The surface this binder covers on the large ribosomal subunit protein uL24, from an unclassified Planctomycetota bacterium, is mostly strand, with a patch of leucine and isoleucine bordered by charged side chains. The binder is a nanobody that meets it through its three binding loops (CDR1 to CDR3) and part of its framework. Every structure and effect described here is computed, not measured.

Target sequence: MKFKRGDKVVVIAGNNKGANGEILLVDRENGRVIVDGVNLRWKHRKSTDPQNPKGERVQEACSVHASNVMLLDPSTGKGTRKRPSSEG

Starting nanobody: QWQLVESGGGLVQAGGSLRLSCTASGFTSSEYLTGWYRQTAGNEREWVAFIGSKSVFIYADSVKGRFTISRDNAKNTVYLQMNSLKPEDTAVYYCAAARWASGQDFDYWGQGTPVTVSS

Predicted starting complex, target first:
């Protein structure tokens, strides 16, 4: 299924199962999507700036496989395999 | 009037660094998904890095560990620090902003700033 930014989805598998959110970005080459508020991971980033040599902890939204999400049916609040016709 | 103004692009040697800036006017960029796309010759535009509400960061796999997005809300500005640049990073970089839950394409686009990474 081809997702686009703005699609409302629910996660159907993995550690984020049951979470829902809006697709923020699509990685079409790898079949992955970034979903708002889903798969958030703390990461440590090394600084390459000599003026700020300390690293920092950041929170990143990591992609999930598109196969692990379904479109969220706005009328029922549940996942659906069918794209609503207004999604064009 | 609302706009995004980009700066910081240019020519750099492979392994070098550049810092792109994107300053918003006419709207508060922290209320939007704000960040960067890039477009290489002969290819579709691809997203690079974005920052959302609550300081959540989003990076394309090809730039993780090399690029860092940040923002200064007082200046209404988003920065992209690009380190360890490769010739493959050569592209026109576009700042873009979208209302978080709009279901629309990006609401605002910058003019694009070219980045060339030479060997």
């Amino acid at each position: 299924m081809k997702f686009k930014r703005g699609d409302k989805v629910v996660v159907i598998a993995g550690n984020n199962k049951g979470a829902n959110g809006e697709i923020l970005l699509v990685d079409r080459e790898n079949g992955r999507v970034i979903v708002d508020g889903v798969n958030l991971r703390w990461k440590h980033r090394k600084s390459t700036d000599p003026q700020n040599p300390k690293g920092e902890r950041v929170q990143e939204a990591c992609s999930v496989h598109a196969s692990n999400v379904m479109l969220l049916d706005p009328s029922t609040g549940k996942g659906t395999r069918k794209r609503p016709s207004s999604e064009g | 009037q609302w706009q995004l103004v980009e700066s910081g692009g240019g020519l750099v040697q492979a392994g070098g660094s550049l810092r792109l800036s994107c300053t918003a006017s006419g709207f508060t960029s922290s209320e939007y998904l704000t960040g960067w796309y890039r477009q290489t010759a002969g290819n579709e535009r691809e997203w690079v890095a974005f920052i959302g509400s609550k300081s959540v960061f989003i990076y394309a796999d090809s730039v993780k560990g090399r690029f860092t997005i940040s923002r200064d809300n007082a200046k209404n500005t988003v920065y992209l620090q690009m380190n360890s640049l490769k010739p493959e990073d050569t592209a026109v970089y576009y700042c873009a902003a979208a209302r978080w839950a709009s279901g629309q394409d990006f609401d605002y686009w910058g003019q694009g700033t070219p980045v060339t990474v030479s060997s």

Numbering runs sequentially along each chain. Each candidate makes one change to the baseline, the best nanobody so far.

Problem: In CDR2, Phe50 rests against the target's Leu25. Gain, loss or no change from p.Phe50Val?

Solution: A predicted loss. The candidate has no reliable placement on the target. Valine is hydrophobic too, but probably too short to fill the space beside the leucine.

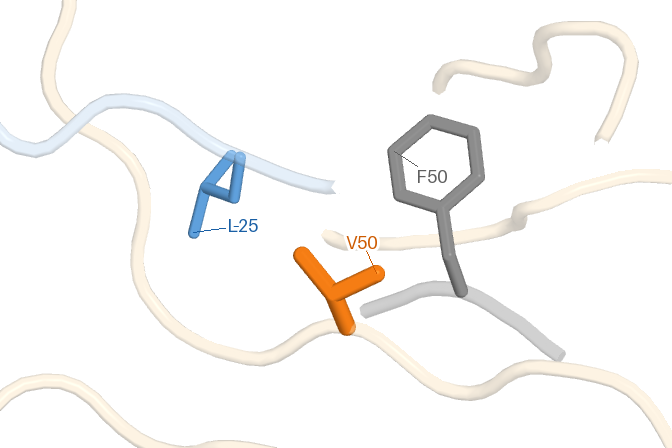
The p.Phe50Val change beside target Leu25, with the old side chain gray, the new one orange and the target's residues blue. The close-ups each come from a single predicted structure, whose polar contacts are dashed; the text follows the consensus of the predictions, so the two can differ.

Problem: Gln104 in CDR3 shares a backbone hydrogen bond with the target's Arg5. Does p.Gln104Asp compromise recognition?

Solution: Yes, predicted recognition suffers. The modelled complex is uncertain, and the old contact offers little explanation, since aspartate has the same backbone.

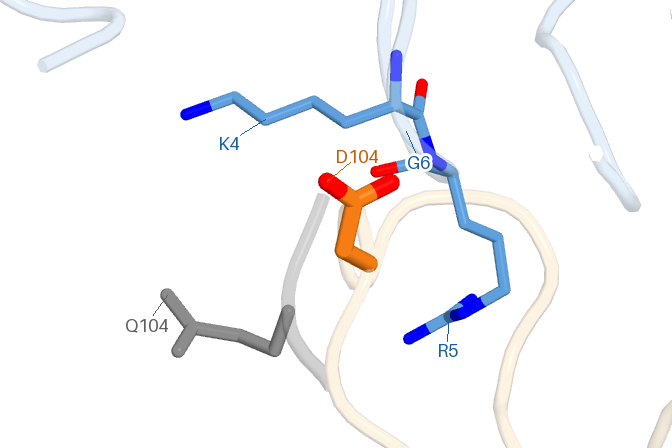
The p.Gln104Asp candidate laid onto the baseline's pose, near target Lys4, Arg5 and Gly6.

Problem: Ala101 in CDR3 only grazes the target's Glu22. In which direction does p.Ala101His push binding?

Solution: Upward, in the prediction, and this becomes the baseline. His101 lies against Glu22 and hydrogen bonds to it, probably helping because it offers the carboxylate a donor that alanine's methyl group lacks. Elsewhere, framework Thr68 meets target Arg45, while binder Asp105 loses its backbone bond to target Arg5.

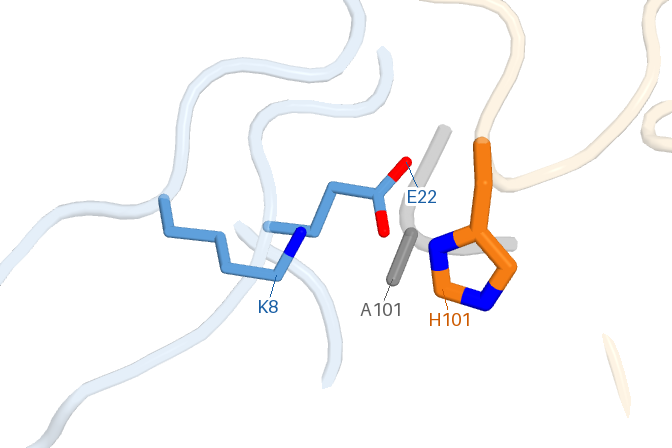
The p.Ala101His change with target Lys8 and Glu22.

Problem: With His101 in place, Gln104 still has its backbone bond to target Arg5. Would p.Gln104Asp be a gain or a loss here?

Solution: A large predicted loss. No dependable bound arrangement emerges, so the cause remains unclear.

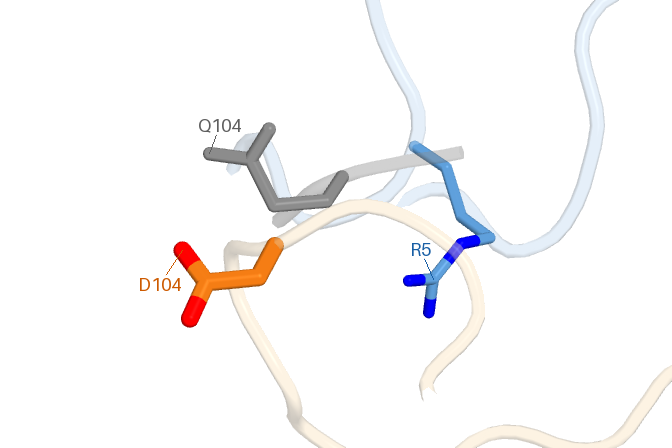
The p.Gln104Asp change next to target Arg5.

Problem: Tyr59 in CDR2 lies against the target's Glu60. After p.Tyr59Arg, how well does the nanobody bind?

Solution: Less well than before, the prediction suggests, and its position becomes uncertain. Although arginine could pair with glutamate, opposite charge apparently cannot replace the broad face of the ring.

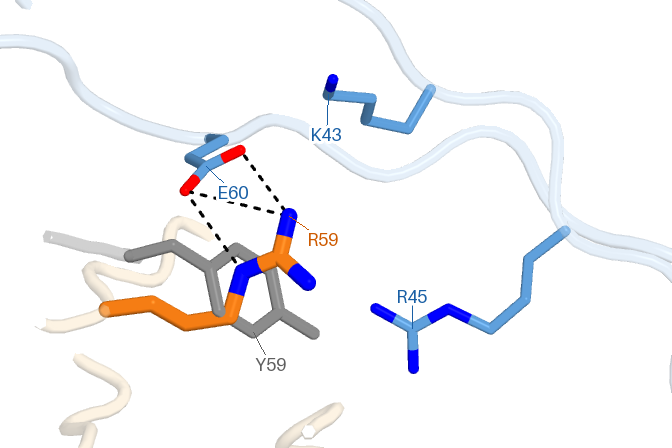
The p.Tyr59Arg change among target Lys43, Arg45 and Glu60.

Problem: Phe57 in CDR2 presses on target Arg45 and Val58, while its backbone pairs, strand fashion, with those of target Gln59 and Ala61. Gain, loss or no change from p.Phe57Trp?

Solution: A large computed loss, with no trustworthy complex. The double ring may be too bulky to fit while the backbones stay paired.

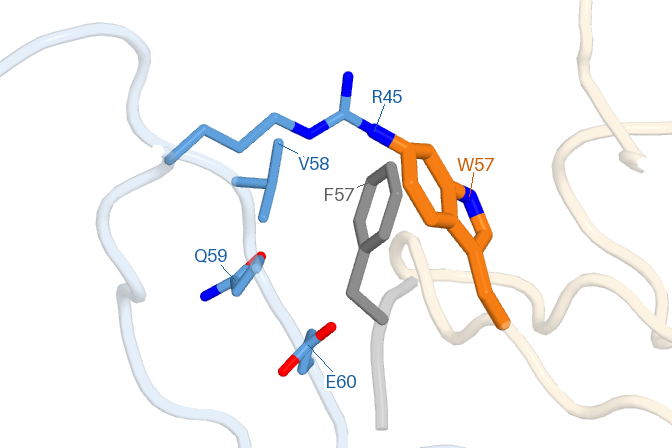
The p.Phe57Trp change with target Arg45, Val58, Gln59 and Glu60.

Problem: Does p.Phe57Lys, replacing the same ring beside target Arg45 and Val58, compromise recognition?

Solution: Yes, severely, according to the prediction. The nanobody finds no convincing position. Lysine gives up the flat surface and brings a positive charge near the arginine, and either could be responsible.

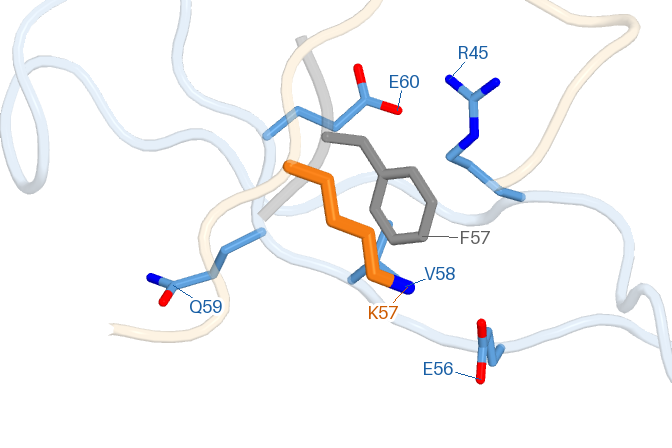
The p.Phe57Lys change with target Arg45, Glu56 and Val58 to Glu60.

Problem: Phe57 remains the baseline's partner for target Arg45 and Val58. In which direction does p.Phe57His push binding?

Solution: Nowhere much; predicted binding stays put, and the baseline keeps phenylalanine. His57 preserves the Val58 contact and the backbone pairing, and hydrogen bonds to Arg45. A single flat ring seems sufficient, even a polar one.

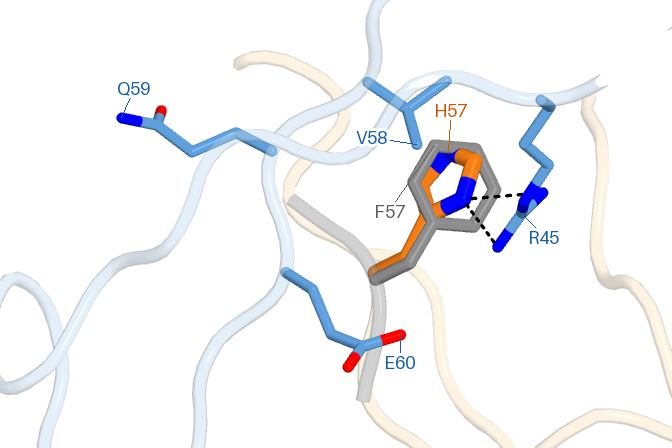
The p.Phe57His change beside target Arg45 and Val58 to Glu60.

Problem: Gly103 in CDR3 just brushes target Arg5 and Gly6. Would p.Gly103Tyr be a gain or a loss for binding?

Solution: A heavy predicted loss, leaving the contacts unresolved. The loop may have no room for a ring here, or may need a bend that glycine adopts easily.

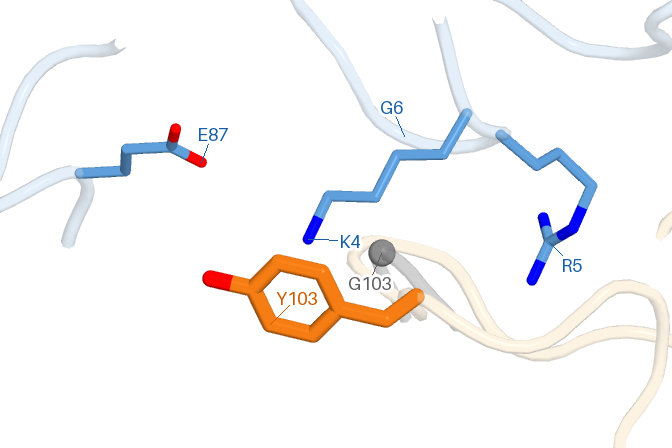
The p.Gly103Tyr candidate laid onto the baseline's pose, with target Lys4, Arg5, Gly6 and Glu87.

Problem: Phe106 in CDR3 leans on both Arg5 and Leu25 of the target. After p.Phe106Asn, how well does the nanobody bind?

Solution: It is expected to bind far less well, and cannot be placed reliably. A small polar amide probably cannot cover the leucine and the arginine's hydrocarbon stem as a phenyl ring can.

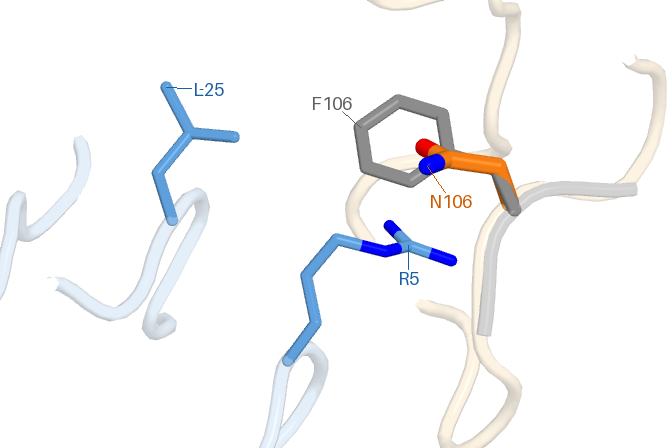
The p.Phe106Asn candidate laid onto the baseline's pose, beside target Arg5 and Leu25.

Problem: The binder's Tyr59 sits against target Glu60. Gain, loss or no change from p.Tyr59Asn?

Solution: A large predicted loss, without a well-defined complex. Asparagine can hydrogen bond, but likely lacks the reach and surface that tyrosine supplies.

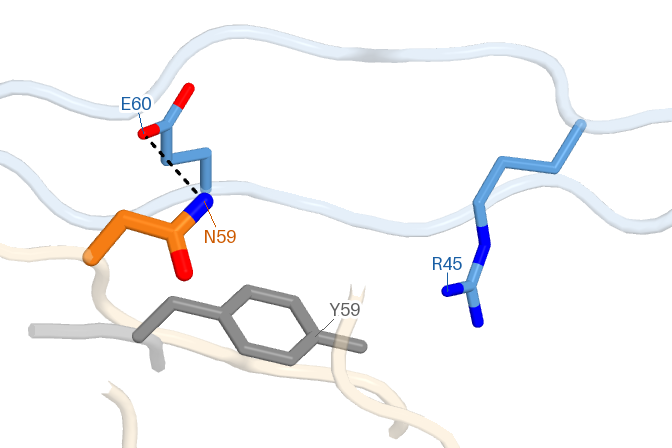
The p.Tyr59Asn change with target Arg45 and Glu60.

Problem: Trp100 in CDR3 contacts target Leu24 and Asp36. Does p.Trp100Tyr compromise recognition?

Solution: No, predicted recognition improves greatly, and the change joins the baseline. Tyr100 keeps the Leu24 contact but leaves Asp36. Binder Val56 now meets target Gln59, and binder Gly103 gains a backbone bond to target Arg5 as binder Arg99 and Ser102 lose their bonds to it. Framework Thr68 leaves target Arg45, and framework Asp61 nears the like-charged target Asp27. The smaller ring may let the loop settle better, though these mixed shifts do not clearly explain so large a gain.

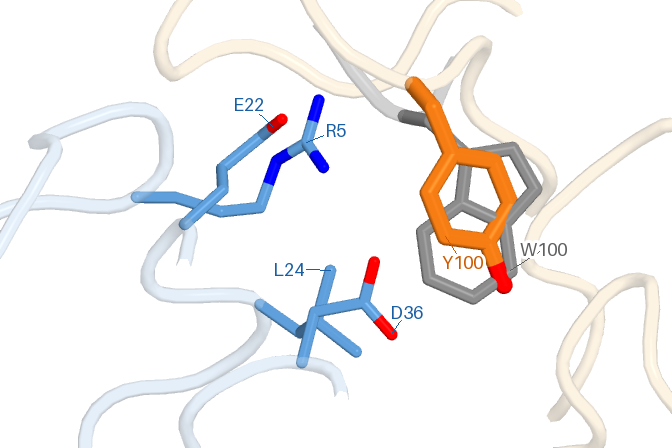
The p.Trp100Tyr change among target Arg5, Glu22, Leu24 and Asp36.

Problem: The binder's Gln104 now rests on target Lys4 besides sharing a backbone bond with target Arg5. In which direction does p.Gln104Asp push binding in this setting?

Solution: Downward, as modelled. Asp104 keeps the backbone bond and forms a salt bridge with Lys4, so the contacts do not explain the decline. Aspartate loses in three backgrounds, and a new salt bridge is evidently no guarantee of improvement.

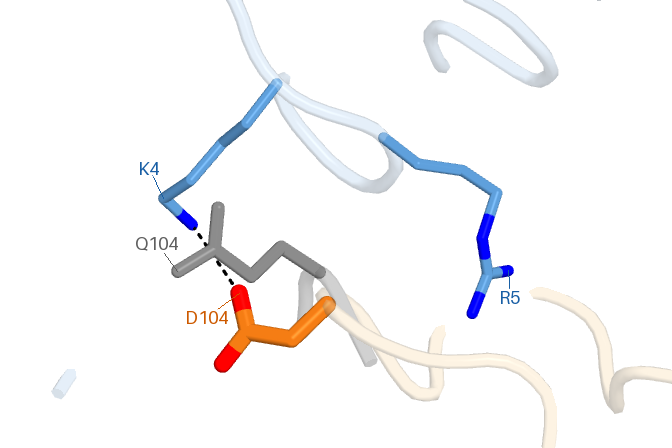
The p.Gln104Asp change with target Lys4 and Arg5.

Problem: The binder's His101 holds target Glu22 through both backbone and side-chain hydrogen bonds. Would p.His101Asp be a gain or a loss?

Solution: A large computed loss, with no credible bound position. Aspartate removes a donor and sets a negative charge beside the glutamate, which probably repels it.

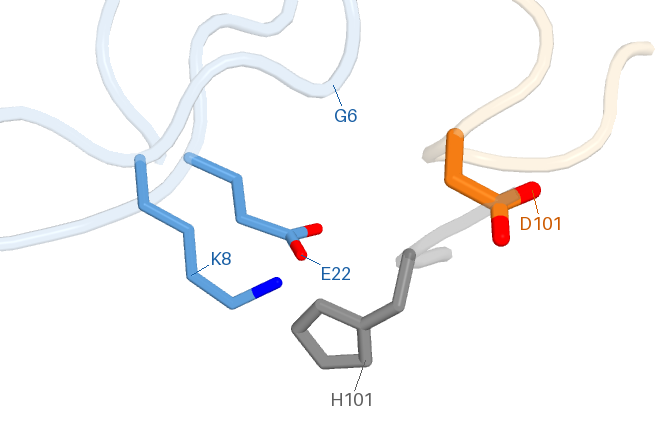
The p.His101Asp change near target Gly6, Lys8 and Glu22.

Problem: In this baseline, Tyr59 hydrogen bonds to target Arg45 as well as lying on target Glu60. After p.Tyr59Ile, how well does the nanobody bind?

Solution: Less well, by prediction. Ile59 scarcely reaches Glu60, although binder Phe57 adds contacts with target Gln59 and Glu60, and binder Ile58 with target Leu24. As with arginine and asparagine, the missing aromatic ring is a likely cause.

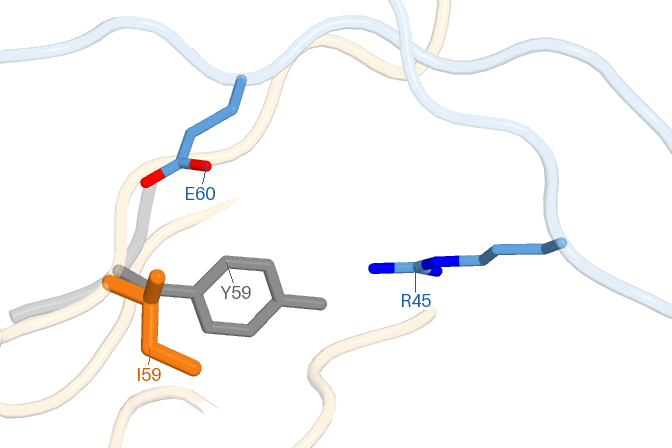
The p.Tyr59Ile change beside target Arg45 and Glu60.

Problem: The baseline's His101 hydrogen bonds to target Glu22. Gain, loss or no change from p.His101Tyr?

Solution: A predicted loss. Tyr101 only skims Glu22, even as binder Arg99 regains its backbone bond to target Arg5 and binder Asp61 moves away from target Asp27. Tyrosine has a donor too, but probably holds it too far out.

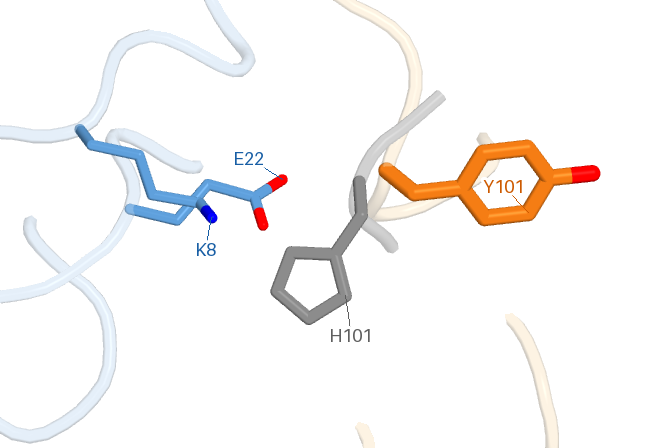
The p.His101Tyr change with target Lys8 and Glu22.

Problem: The binder's Phe57 combines ring contacts to target Arg45 and Val58 with backbone pairing to target Gln59 and Ala61. Does p.Phe57Asn compromise recognition?

Solution: Yes, modelled recognition falls sharply. Asn57 keeps the pairing but loses both side-chain contacts. Framework Ile69 also loses a backbone bond to Arg45, and framework Asp61 draws away from target Asp27. Backbone pairing alone appears insufficient.

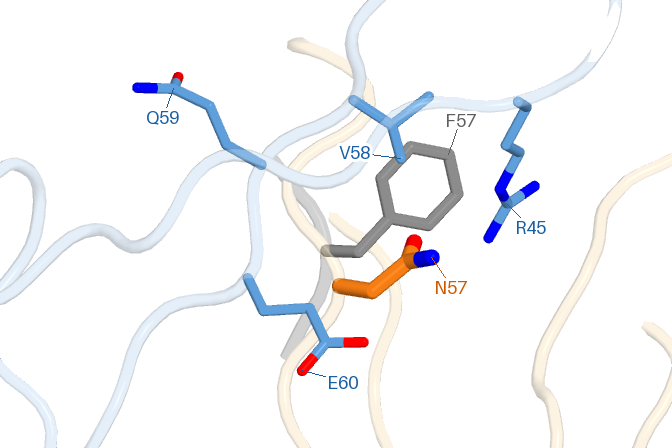
The p.Phe57Asn change with target Arg45 and Val58 to Glu60.

Problem: Gly52 in CDR2 makes no consistent contact with the target. In which direction does p.Gly52Thr push binding?

Solution: Upward, as computed, and the change is carried forward. Thr52 lightly touches target Leu24, and binder Arg99 gains a backbone bond to target Arg5. Threonine may fill a small gap or steady the loop; so faint a contact leaves the reason open.

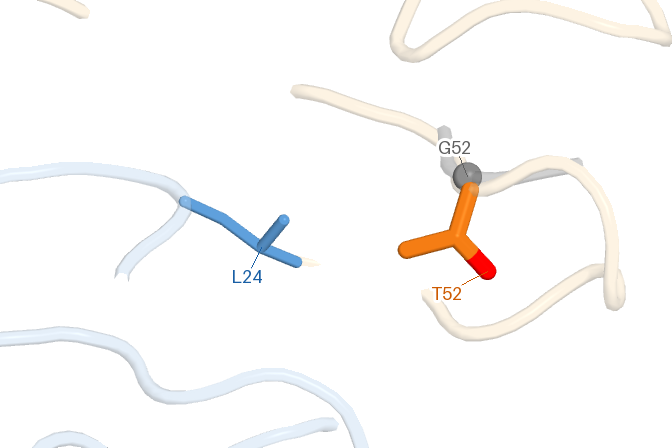
The p.Gly52Thr change next to target Leu24.

Problem: The binder's Thr52 just reaches target Leu24. Would p.Thr52Leu be a gain or a loss for binding?

Solution: A large predicted loss. Leu52 sits against Leu24, binder Ser55 pairs backbones with target Gln59, and binder Ile58 meets target Ala61. However, framework Trp47 loses its hydrogen bond to the backbone of target Val26, and binder Val56 leaves target Glu60 and Ala61. The larger side chain probably wins its contact by displacing its neighbours.

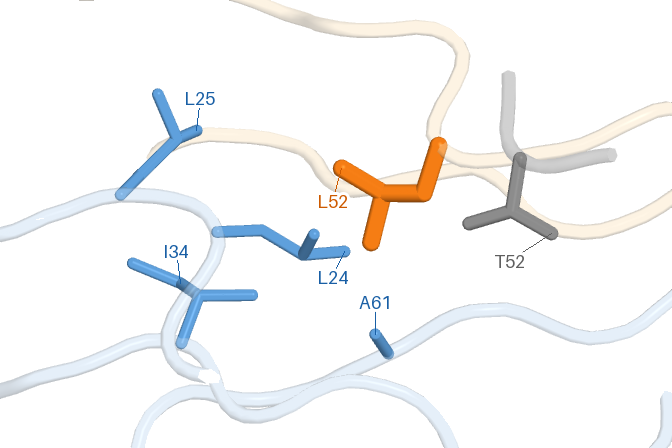
The p.Thr52Leu change among target Leu24, Leu25, Ile34 and Ala61.

The best design overall is p.Gly52Thr + p.Trp100Tyr + p.Ala101His. It is predicted to bind far better than the starting nanobody, with a confidently modelled interface.

Final sequence: QWQLVESGGGLVQAGGSLRLSCTASGFTSSEYLTGWYRQTAGNEREWVAFITSKSVFIYADSVKGRFTISRDNAKNTVYLQMNSLKPEDTAVYYCAAARYHSGQDFDYWGQGTPVTVSS

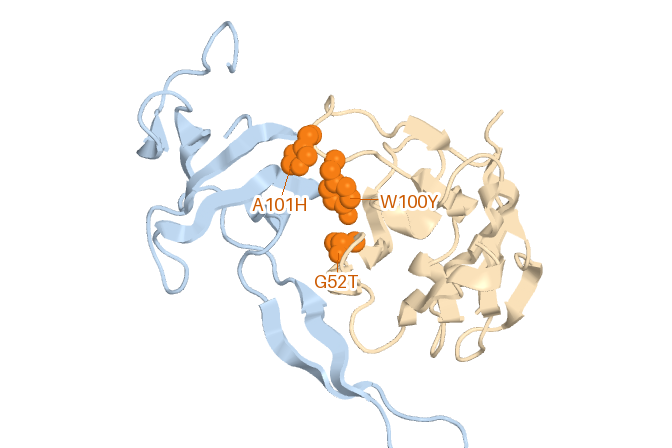
The whole final complex, with the target pale blue, the binder pale orange and the side chains that differ from the start as orange spheres.

The predictions favor a binder that covers the target's Leu24, Leu25 and Ile34 with hydrophobic and aromatic side chains, here Leu33, Trp47, Phe50, Ile58, Tyr100 and Phe106. Phenylalanine does better than the smaller residues tried at binder positions 50 and 106, while tyrosine does far better than tryptophan at 100. Along the target strand from Val58 to Ala61, they favor backbone pairing supported by a single ring at binder position 57, phenylalanine or histidine, and by tyrosine at 59.

At the polar edge, they favor binder His101 facing target Glu22, with binder Gly103 and Gln104 retained where CDR3 makes backbone bonds to target Arg5. Binder position 52 does best with a modest side chain, threonine. The binder changes to avoid are aspartate at 101 or 104, loss of the rings at 50, 57, 59 or 106, and excess bulk at 52, 57 or 103.